The target was a DUF3828 domain-containing protein from Buttiauxella, possibly a single domain of it: MNIAKEKVQEFHVKYNEKEFDVIYDAILSKEFKESMNRDNGIPFMSNVYDIFGGYQNSELKKTNVITGFIGGEKIELFYYSNYKKYTVNELFVLKKENDSYKIIKVEYSNTQVRSGK

The starting binder was a nanobody (VHH): QVQLQESGGGLVQSGGSLRLSCAASRNISEILYMGWYRQAPGNQRELVASILDDGRTKYVDSVKGRFTISRDIAENTVYLQMNSLNPEDTAVYYCKGFLFEGDILSPYWGKGTQVTVSS

A model of the two together, with the target as the first chain:
């Protein structure tokens, strides 16, 4: 659990440094890369930065640990996250790959909460 | 599902102009980000110009002063006016849109249009 949360923190740090190639190559899983190749994945993160601005802080709202018979456990982390220009719900899905957790899914969803008021 | 259709590519001599169009199947006022990207053979796809829903624009340095991104809500289209073209501008140009679809932030790409600048 703590290692998965630390990986998400690493993601947000590298996002703010605009190190999107580092995120893609070192933080995202093979499974993520099969669904979104590098030519799409790096612009995806760059566009999120253009729309949302810099990451500020998050509140972890929900965690799920899904254990399976094959491939080990999957961790879902649901955040309520403040960016400079936008407040969104974030879903990070992580899975163990070799000796570390890697992010297999990042999803941003709209909120109806009046942020900044 | 959002569909994006590029047009206006072609062959032009160095120093010439082209205007690319990107027509959207959704109202472009609902799209948070529209952008033009290009990819030359053997290279990564790179940002050329973008426009946010609030009208802010961004350009890569190599096209500043030569290219202008704009949108026309009535025509539901985003444009890239390309002036003073040179052979290094030769690439496939792609339109990209980014919006919440069913509450989830999702990207959409066009199929691309070829721009070839001869010397």
């Amino acid at each position: 659990m703590n290692i998965a949360k630390e990986k998400v923190q690493e993601f947000h740090v590298k996002y703010n440094e605009k190190e999107f190639d580092v995120i893609y190559d070192a933080i995202l899983s093979k499974e993520f890369k099969e669904s979104m190749n590098r030519d799409n994945g790096i612009p995806f993160m760059s566009n999120v930065y253009d729309i949302f601005g810099g990451y500020q802080n998050s509140e972890l709202k929900k965690t799920n640990v899904i254990t399976g018979f094959i491939g080990g456990e999957k961790i879902e982390l649901f955040y309520y996250s403040n960016y400079k220009k936008y407040t969104v719900n974030e879903l990070f899905v992580l899975k163990k790959e070799n000796d570390s957790y890697k992010i297999i899914k990042v999803e941003y969803s709209n909120t109806q909460v009046r942020s900044g008021k | 599902q959002v569909q994006l259709q590029e047009s206006g590519g072609g062959l032009v001599q160095s120093g010439g102009s082209l205007r690319l169009s990107c027509a959207a199947s959704r109202n472009i006022s609902e799209i948070l980000y529209m952008g033009w990207y290009r990819q030359a053979p053997g290279n990564q796809r790179e940002l050329v110009a973008s426009i946010l829903d609030d009208g802010r624009t961004k350009y890569v340095d190599s096209v500043k002063g030569r290219f202008t991104i704009s949108r026309d809500i009535a025509e539901n289209t985003v444009y890239l006016q390309m002036n003073s073209l040179n052979p290094e501008d030769t690439a496939v140009y792609y339109c990209k849109g980014f919006l919440f679809e069913g509450d989830i932030l999702s990207p959409y790409w066009g199929k691309g249009t070829q721009v070839t600048v001869s010397s």

The site combined a helical stretch of the target, carrying Phe44, Asn47, Asp50, Ile51 and Phe52, with strand residues Tyr86 and Glu107 to Ser109 and loop residues Lys85 and Asn110. The nanobody's CDR1 and CDR2 lay against the helical part, while CDR3 reached across both helix and strand. Residues are numbered sequentially along each chain, not by an antibody scheme. Binding was never measured; every structure and outcome here came from a prediction model.

## Variant 1: R56Y

The CDR2 swap R56Y was predicted to strengthen binding and became the running best. Arg56 had sat close to the target's Lys85, one positive charge beside another. Tyr56 made no lasting contact, so the gain probably came from relieving that repulsion. Elsewhere, the binder's Phe100 picked up packing against the target's Phe52.

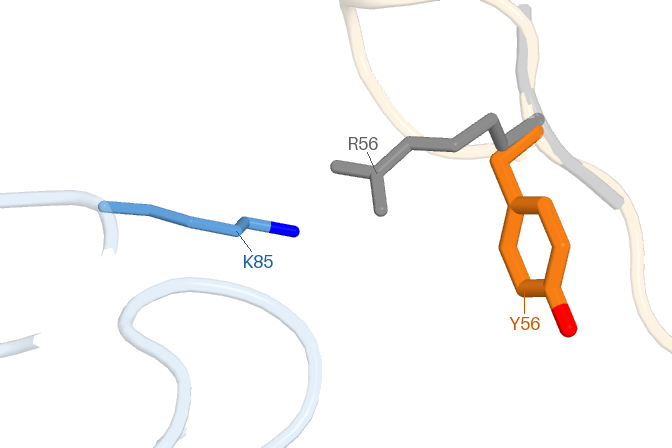
R56Y near the target's Lys85, with the old side chain in gray, the new one in orange and target residues in blue. Only one of the repeated predictions is pictured each time, with dashes for its possible hydrogen bonds; some don't hold up in repeat predictions, and the text doesn't count them.

## Variant 2: F100W

With F100W, in CDR3, predicted affinity was higher, and the swap was carried forward. Trp100 lay against the same target residues as the phenylalanine had: Phe52, Tyr86, Ser109 and Asn110. Its larger indole ring presumably covered this partly aromatic patch more fully.

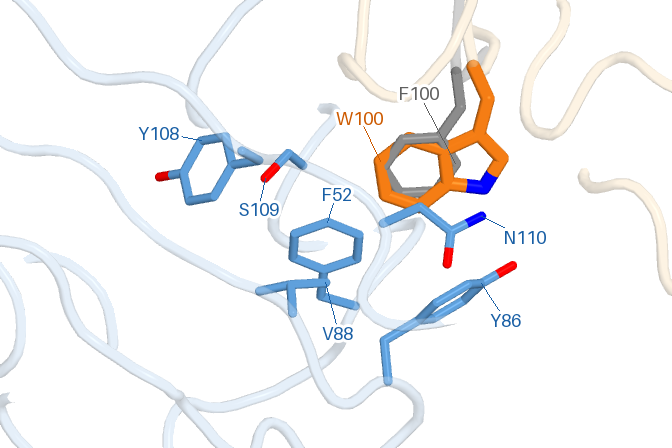
F100W among the target's Phe52, Tyr86, Val88 and Tyr108 to Asn110.

## Variant 3: G102I

G102I, also in CDR3, ranked worse and was dropped. Neither residue held a contact with the target, but the binder's Phe98 lost its packing on the target's Val48. Glycine allows backbone angles that a β-branched residue resists, so the loop may have been strained.

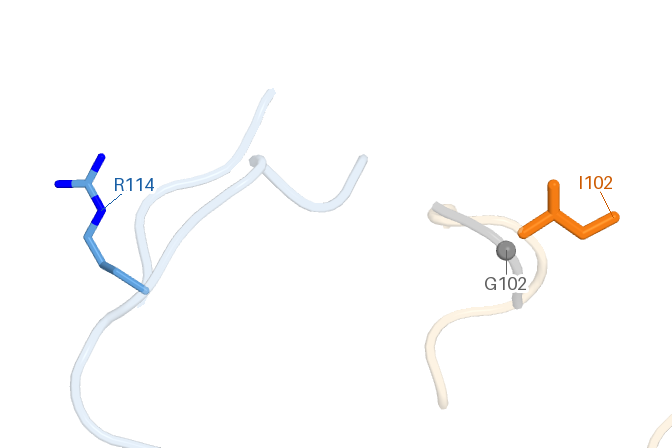
G102I with the target's Arg114.

## Variant 4: I104V

Shortening a CDR3 side chain with I104V left predicted affinity about the same, and isoleucine stayed. Valine still rested on the target's Glu107, suggesting that the extra carbon added little. The binder's Tyr33 lost contact with the target's Asp50 at no evident cost.

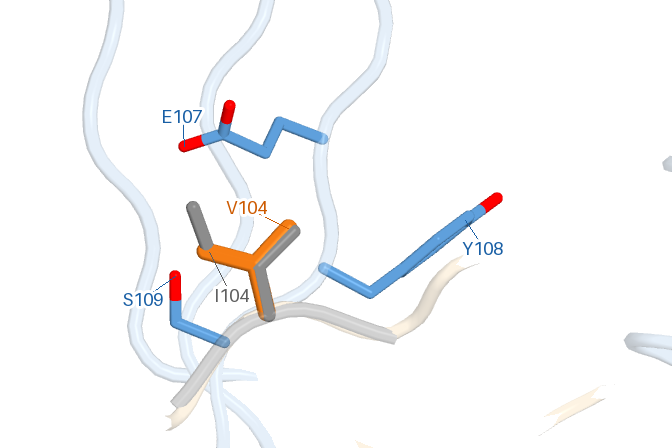
I104V beside the target's Glu107, Tyr108 and Ser109.

## Variant 5: I104Y

At the same position, I104Y was computed to be strongly unfavorable. Tyrosine kept the packing on the target's Glu107 and extended it to Ser109, so lost contact was not the explanation. A bulky ring may have fitted poorly where the binder's next residue, Leu105, paired with the target's strand.

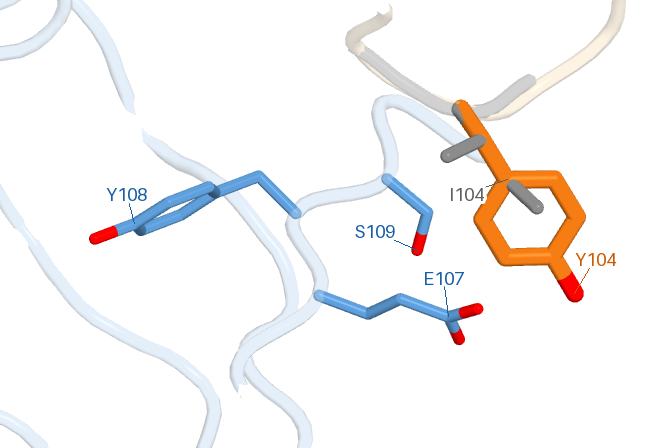
I104Y with the target's Glu107, Tyr108 and Ser109.

## Variant 6: I104H

I104H ranked far worse than the running best. Where isoleucine had leaned on the target's Glu107, histidine only grazed Glu107, Tyr108 and Ser109. Taken with valine and tyrosine, this suggested a preference for compact, β-branched side chains, which suit an extended backbone.

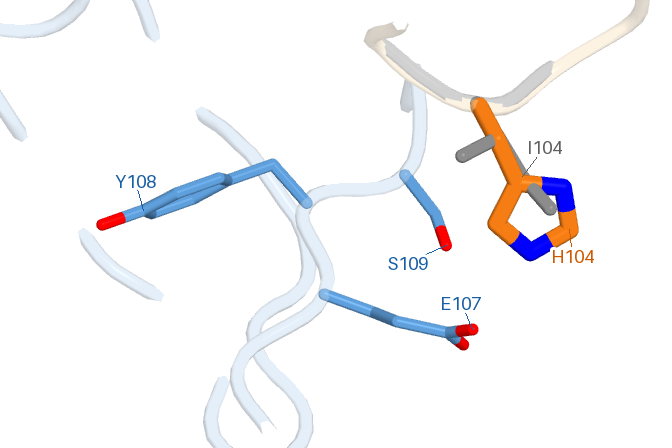
I104H next to the target's Glu107 to Ser109.

## Variant 7: F98I

The CDR3 swap F98I was computed to be favorable and joined the running best. Isoleucine kept the phenylalanine's contacts with the target's Phe44, Asn47 and Ile51 but gave up Val48. The binder's Tyr33 and Lys96 also lost packing on the target's Asp50 and Asn47, respectively. Fewer contacts hardly explain a gain; perhaps the smaller side chain let the binder sit more comfortably on the helix.

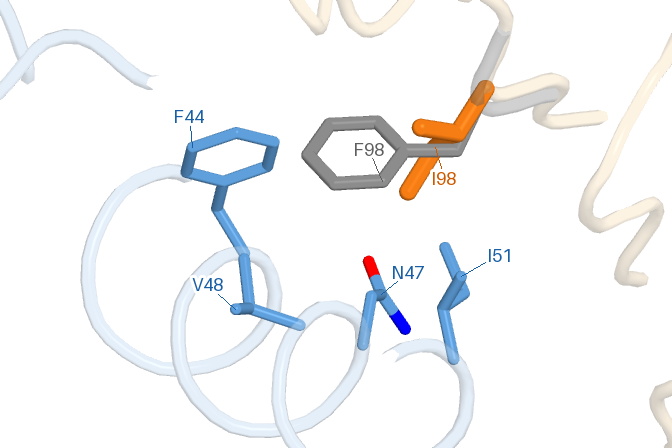
F98I against the target's Phe44, Asn47, Val48 and Ile51.

## Variant 8: Y33W

In CDR1, Y33W ranked level with the running best and was not kept. Tryptophan still covered the target's Asn47 and Ile51, but traded tyrosine's hydrogen bond to Asn47 for one to Asp50, which it also packed against. The binder's Leu52 gained contact with the target's Ile51. Gains and losses apparently balanced.

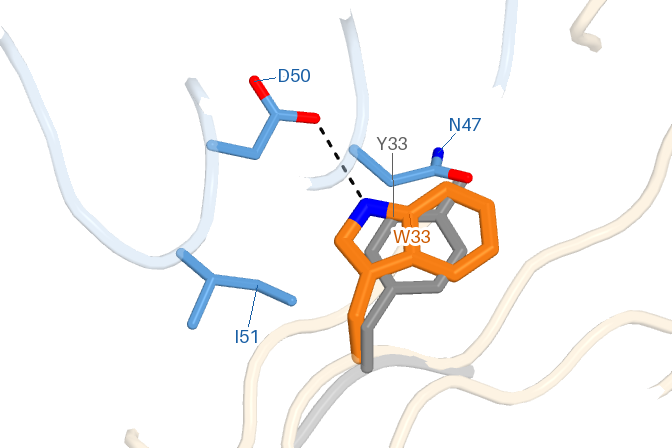
Y33W with the target's Asn47, Asp50 and Ile51.

## Variant 9: Y56G

Removing the side chain with Y56G made no real difference to predicted affinity, and tyrosine was retained. Neither residue engaged the target consistently. That glycine did as well as tyrosine supported the idea that the earlier gain came from losing arginine's charge.

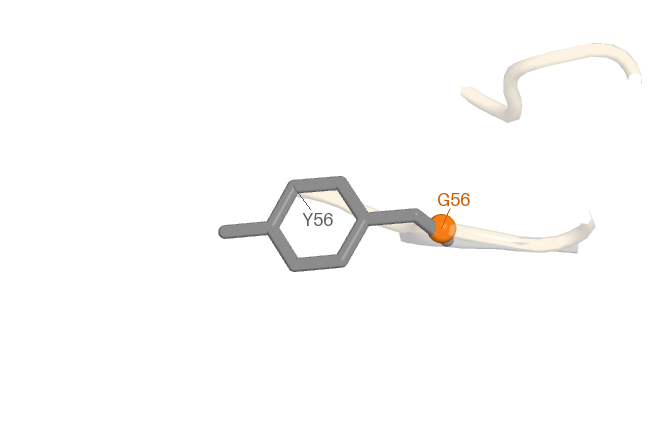
Y56G, with no target residue near enough to be drawn.

## Variant 10: W100M

W100M was predicted to weaken binding severely. Trp100 had spanned the target's Phe52, Tyr86, Ser109 and Asn110; with methionine, the model could not place the binder reliably, so no new contacts could be read. A narrow, flexible chain was probably a poor substitute for a broad, rigid ring.

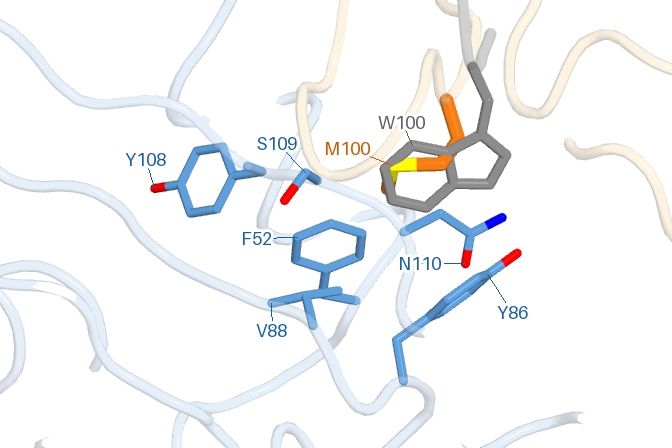
W100M laid onto the earlier design's pose, among the target's Phe52, Tyr86, Ser109 and Asn110.

## Variant 11: I98T

I98T was computed to be neutral, so isoleucine remained. Threonine kept the packing on the target's Phe44 and Ile51 and met Asn47 with a hydrogen bond instead, while the binder's framework Trp109 gained contact with the target's Pro43. A compact, branched shape seemed to matter more here than being wholly nonpolar.

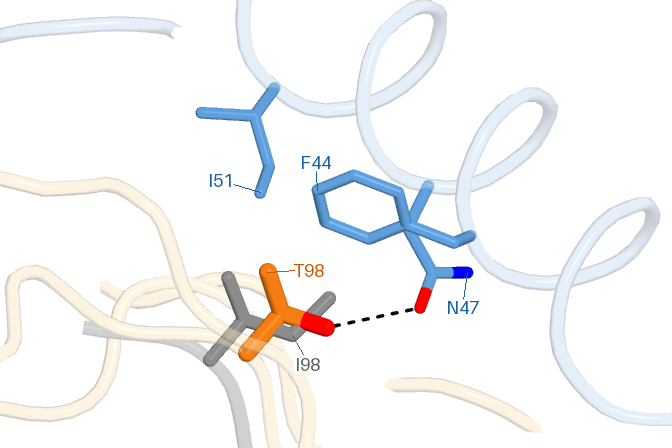
I98T beside the target's Phe44, Asn47 and Ile51.

## Variant 12: L52F

The CDR2 swap L52F was far inferior by the score. Both side chains lay against the target's Asp50, so the contacts left the drop unexplained. The ring may have been too bulky, or ill suited to a neighboring carboxylate.

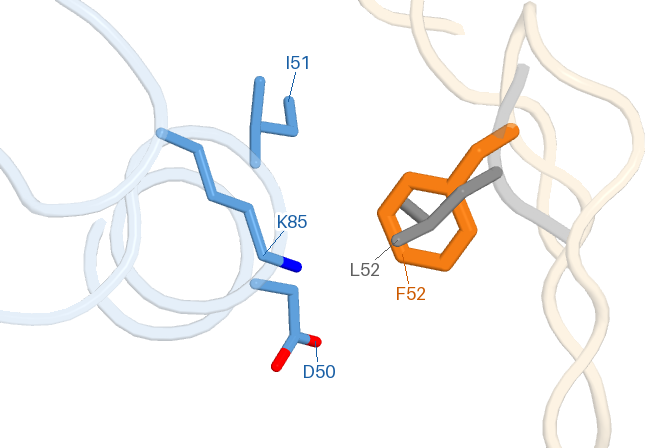
L52F near the target's Asp50, Ile51 and Lys85.

## Variant 13: L32Y

Predicted affinity was much lower with L32Y, in CDR1. Tyrosine kept leucine's contact with the target's Ile51 and reached on to Tyr86, but the binder's Trp100 lost its own hold on Tyr86. The new ring seemed to compete with the tryptophan for the same surface.

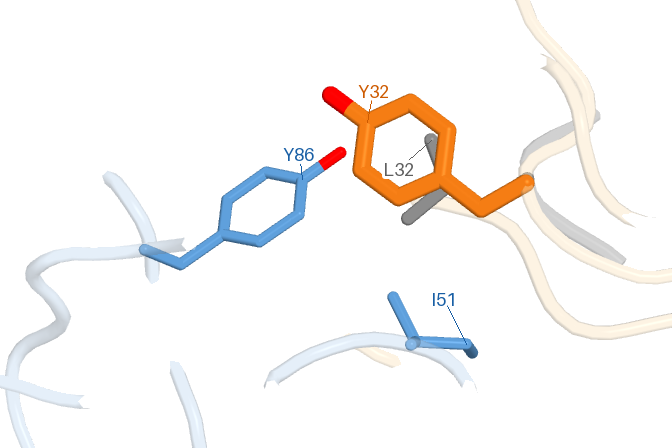
L32Y with the target's Ile51 and Tyr86.

## Variant 14: P107I

P107I, late in CDR3, ranked about the same and was not adopted. Like proline, isoleucine rested on the target's Phe44. The binder's Gln44 gained packing and a hydrogen bond with the target's Asp39, and Trp100 reached the target's Tyr108, while the binder's Trp109 lost its hydrogen bond to the target's Asn40. These shifts brought no net benefit.

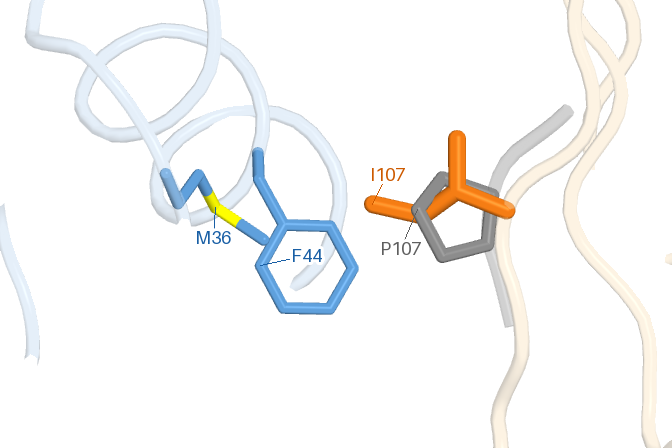
P107I near the target's Met36 and Phe44.

## Variant 15: L52I

With L52I, predicted affinity was essentially unchanged, and leucine stayed. Isoleucine only brushed the target's Asp50 and Lys85, and the binder's Asp53 gained a hydrogen bond to the target's Tyr86. Since looser contact was tolerated and phenylalanine was not, avoiding bulk probably mattered more than tight packing.

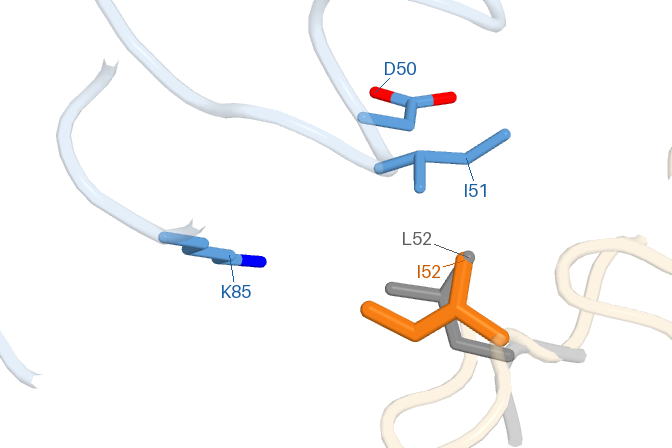
L52I beside the target's Asp50, Ile51 and Lys85.

## Variant 16: W100Y

W100Y was computed to be highly unfavorable. No trustworthy binding arrangement emerged to compare with tryptophan's seat on the target's Phe52, Tyr86, Ser109 and Asn110. Aromaticity alone was evidently not enough. Because phenylalanine had docked here earlier, tyrosine's hydroxyl may have been hard to accommodate, though the binder then also differed at position 98.

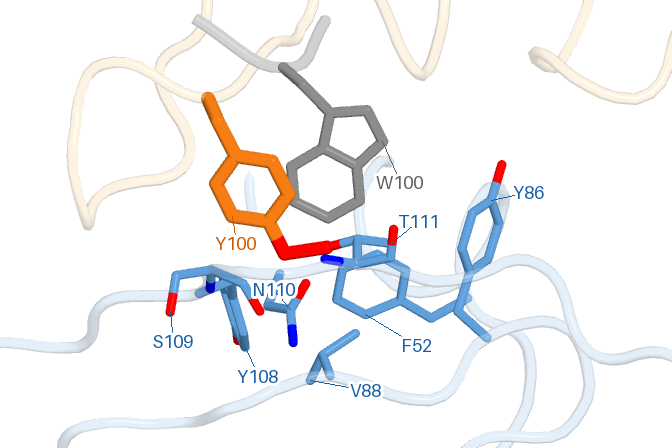
W100Y laid onto the earlier design's pose, with the target's Phe52, Tyr86, Val88 and Tyr108 to Thr111.

## Variant 17: Y33L

Y33L was predicted neither to strengthen nor to weaken binding, and tyrosine was kept. Leucine packed on the target's Asn47 and Ile51 without tyrosine's hydrogen bond to Asn47. As tryptophan had also done without that bond, the packing common to all three was probably what counted.

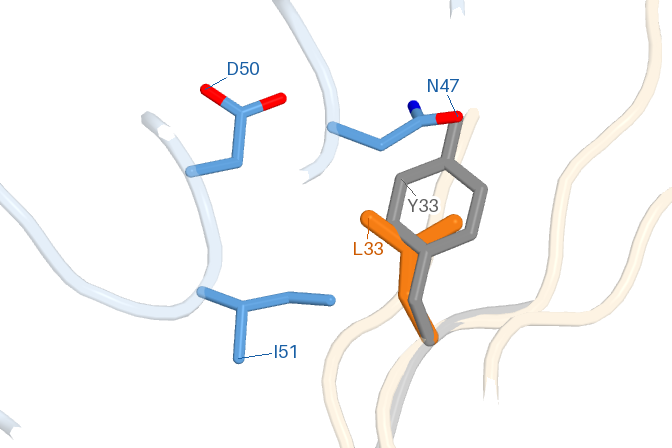
Y33L against the target's Asn47, Asp50 and Ile51.

## Variant 18: D103L

The CDR3 swap D103L was inferior by the score. The main-chain hydrogen bond to the target's Asn110 survived, but the binder's Trp109 lost its bond to the target's Asn40. Leucine added no packing and may have been a poor fit for a loop position beside polar residues.

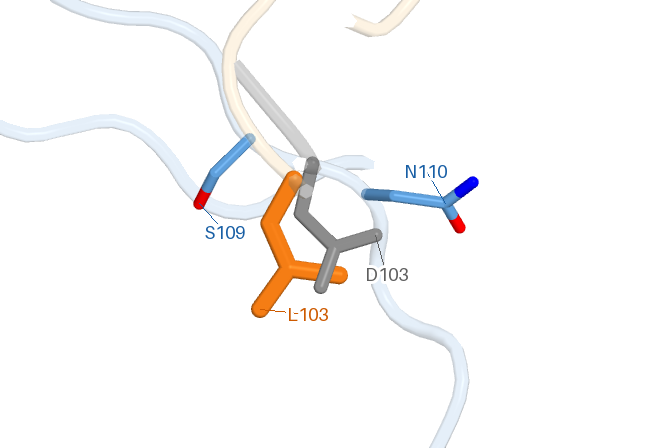
D103L next to the target's Ser109 and Asn110.

## Variant 19: D103N

D103N ranked alongside the running best without replacing it. Asparagine kept the main-chain bond to the target's Asn110 and also packed against that residue. Set beside the leucine result, this suggested that a small polar side chain was useful here, but the negative charge was dispensable.

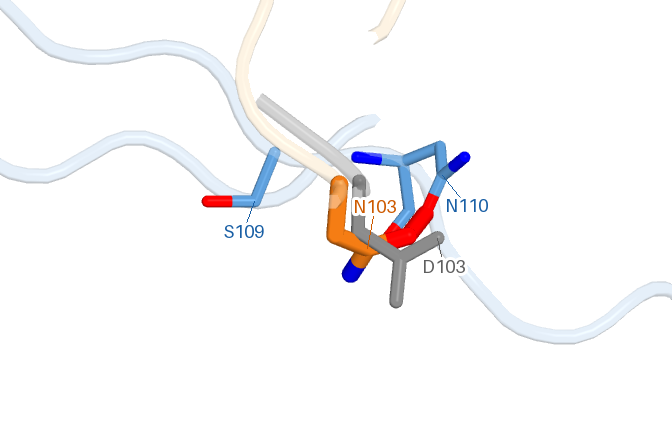
D103N with the target's Ser109 and Asn110.

## The final design

The best design overall was variant 7, carrying R56Y, F100W and F98I: QVQLQESGGGLVQSGGSLRLSCAASRNISEILYMGWYRQAPGNQRELVASILDDGYTKYVDSVKGRFTISRDIAENTVYLQMNSLNPEDTAVYYCKGILWEGDILSPYWGKGTQVTVSS

It ranked far better than the start, and its interface was predicted with confidence.

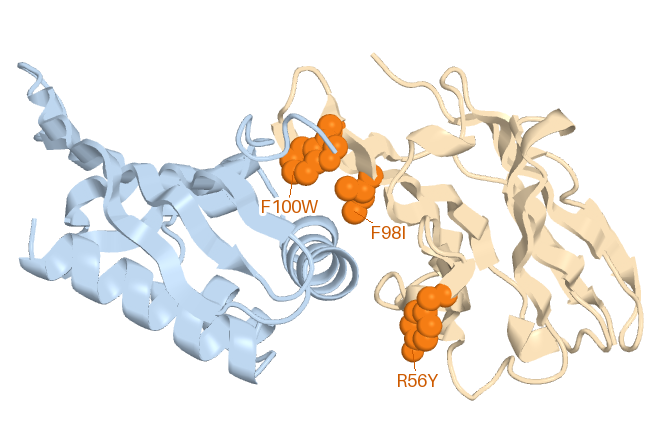
The whole final complex, with the target in pale blue, the binder in pale orange and the side chains that differ from the start as orange spheres.

## What the target wants

The predictions favored an interface carried largely by CDR3. Binder position 100 did best with tryptophan, spread over the target's Phe52, Tyr86, Ser109 and Asn110. Position 98 preferred a compact isoleucine or threonine against the target's Phe44, Asn47 and Ile51. Along the strand, the predictions favored aspartate or asparagine at binder position 103 and isoleucine or valine at 104. Positions 33 and 107 were more forgiving, with every tested residue keeping its packing on the helix.

Other contacts persisted but were never tested by a swap. The binder's Leu105 packed on the target's Phe52 and paired with the backbone of Tyr108, its Tyr37 and Lys96 hydrogen-bonded to the target's Asn47, and its Lys58 formed a salt bridge with the target's Asp50.

The predictions argued against arginine at binder position 56, near the target's Lys85, and against the rings tried at 32, 52 and 104. They also disfavored methionine or tyrosine at 100, isoleucine in place of Gly102, and leucine at 103. Added bulk was computed to help only at position 100; elsewhere, compact side chains did as well or better.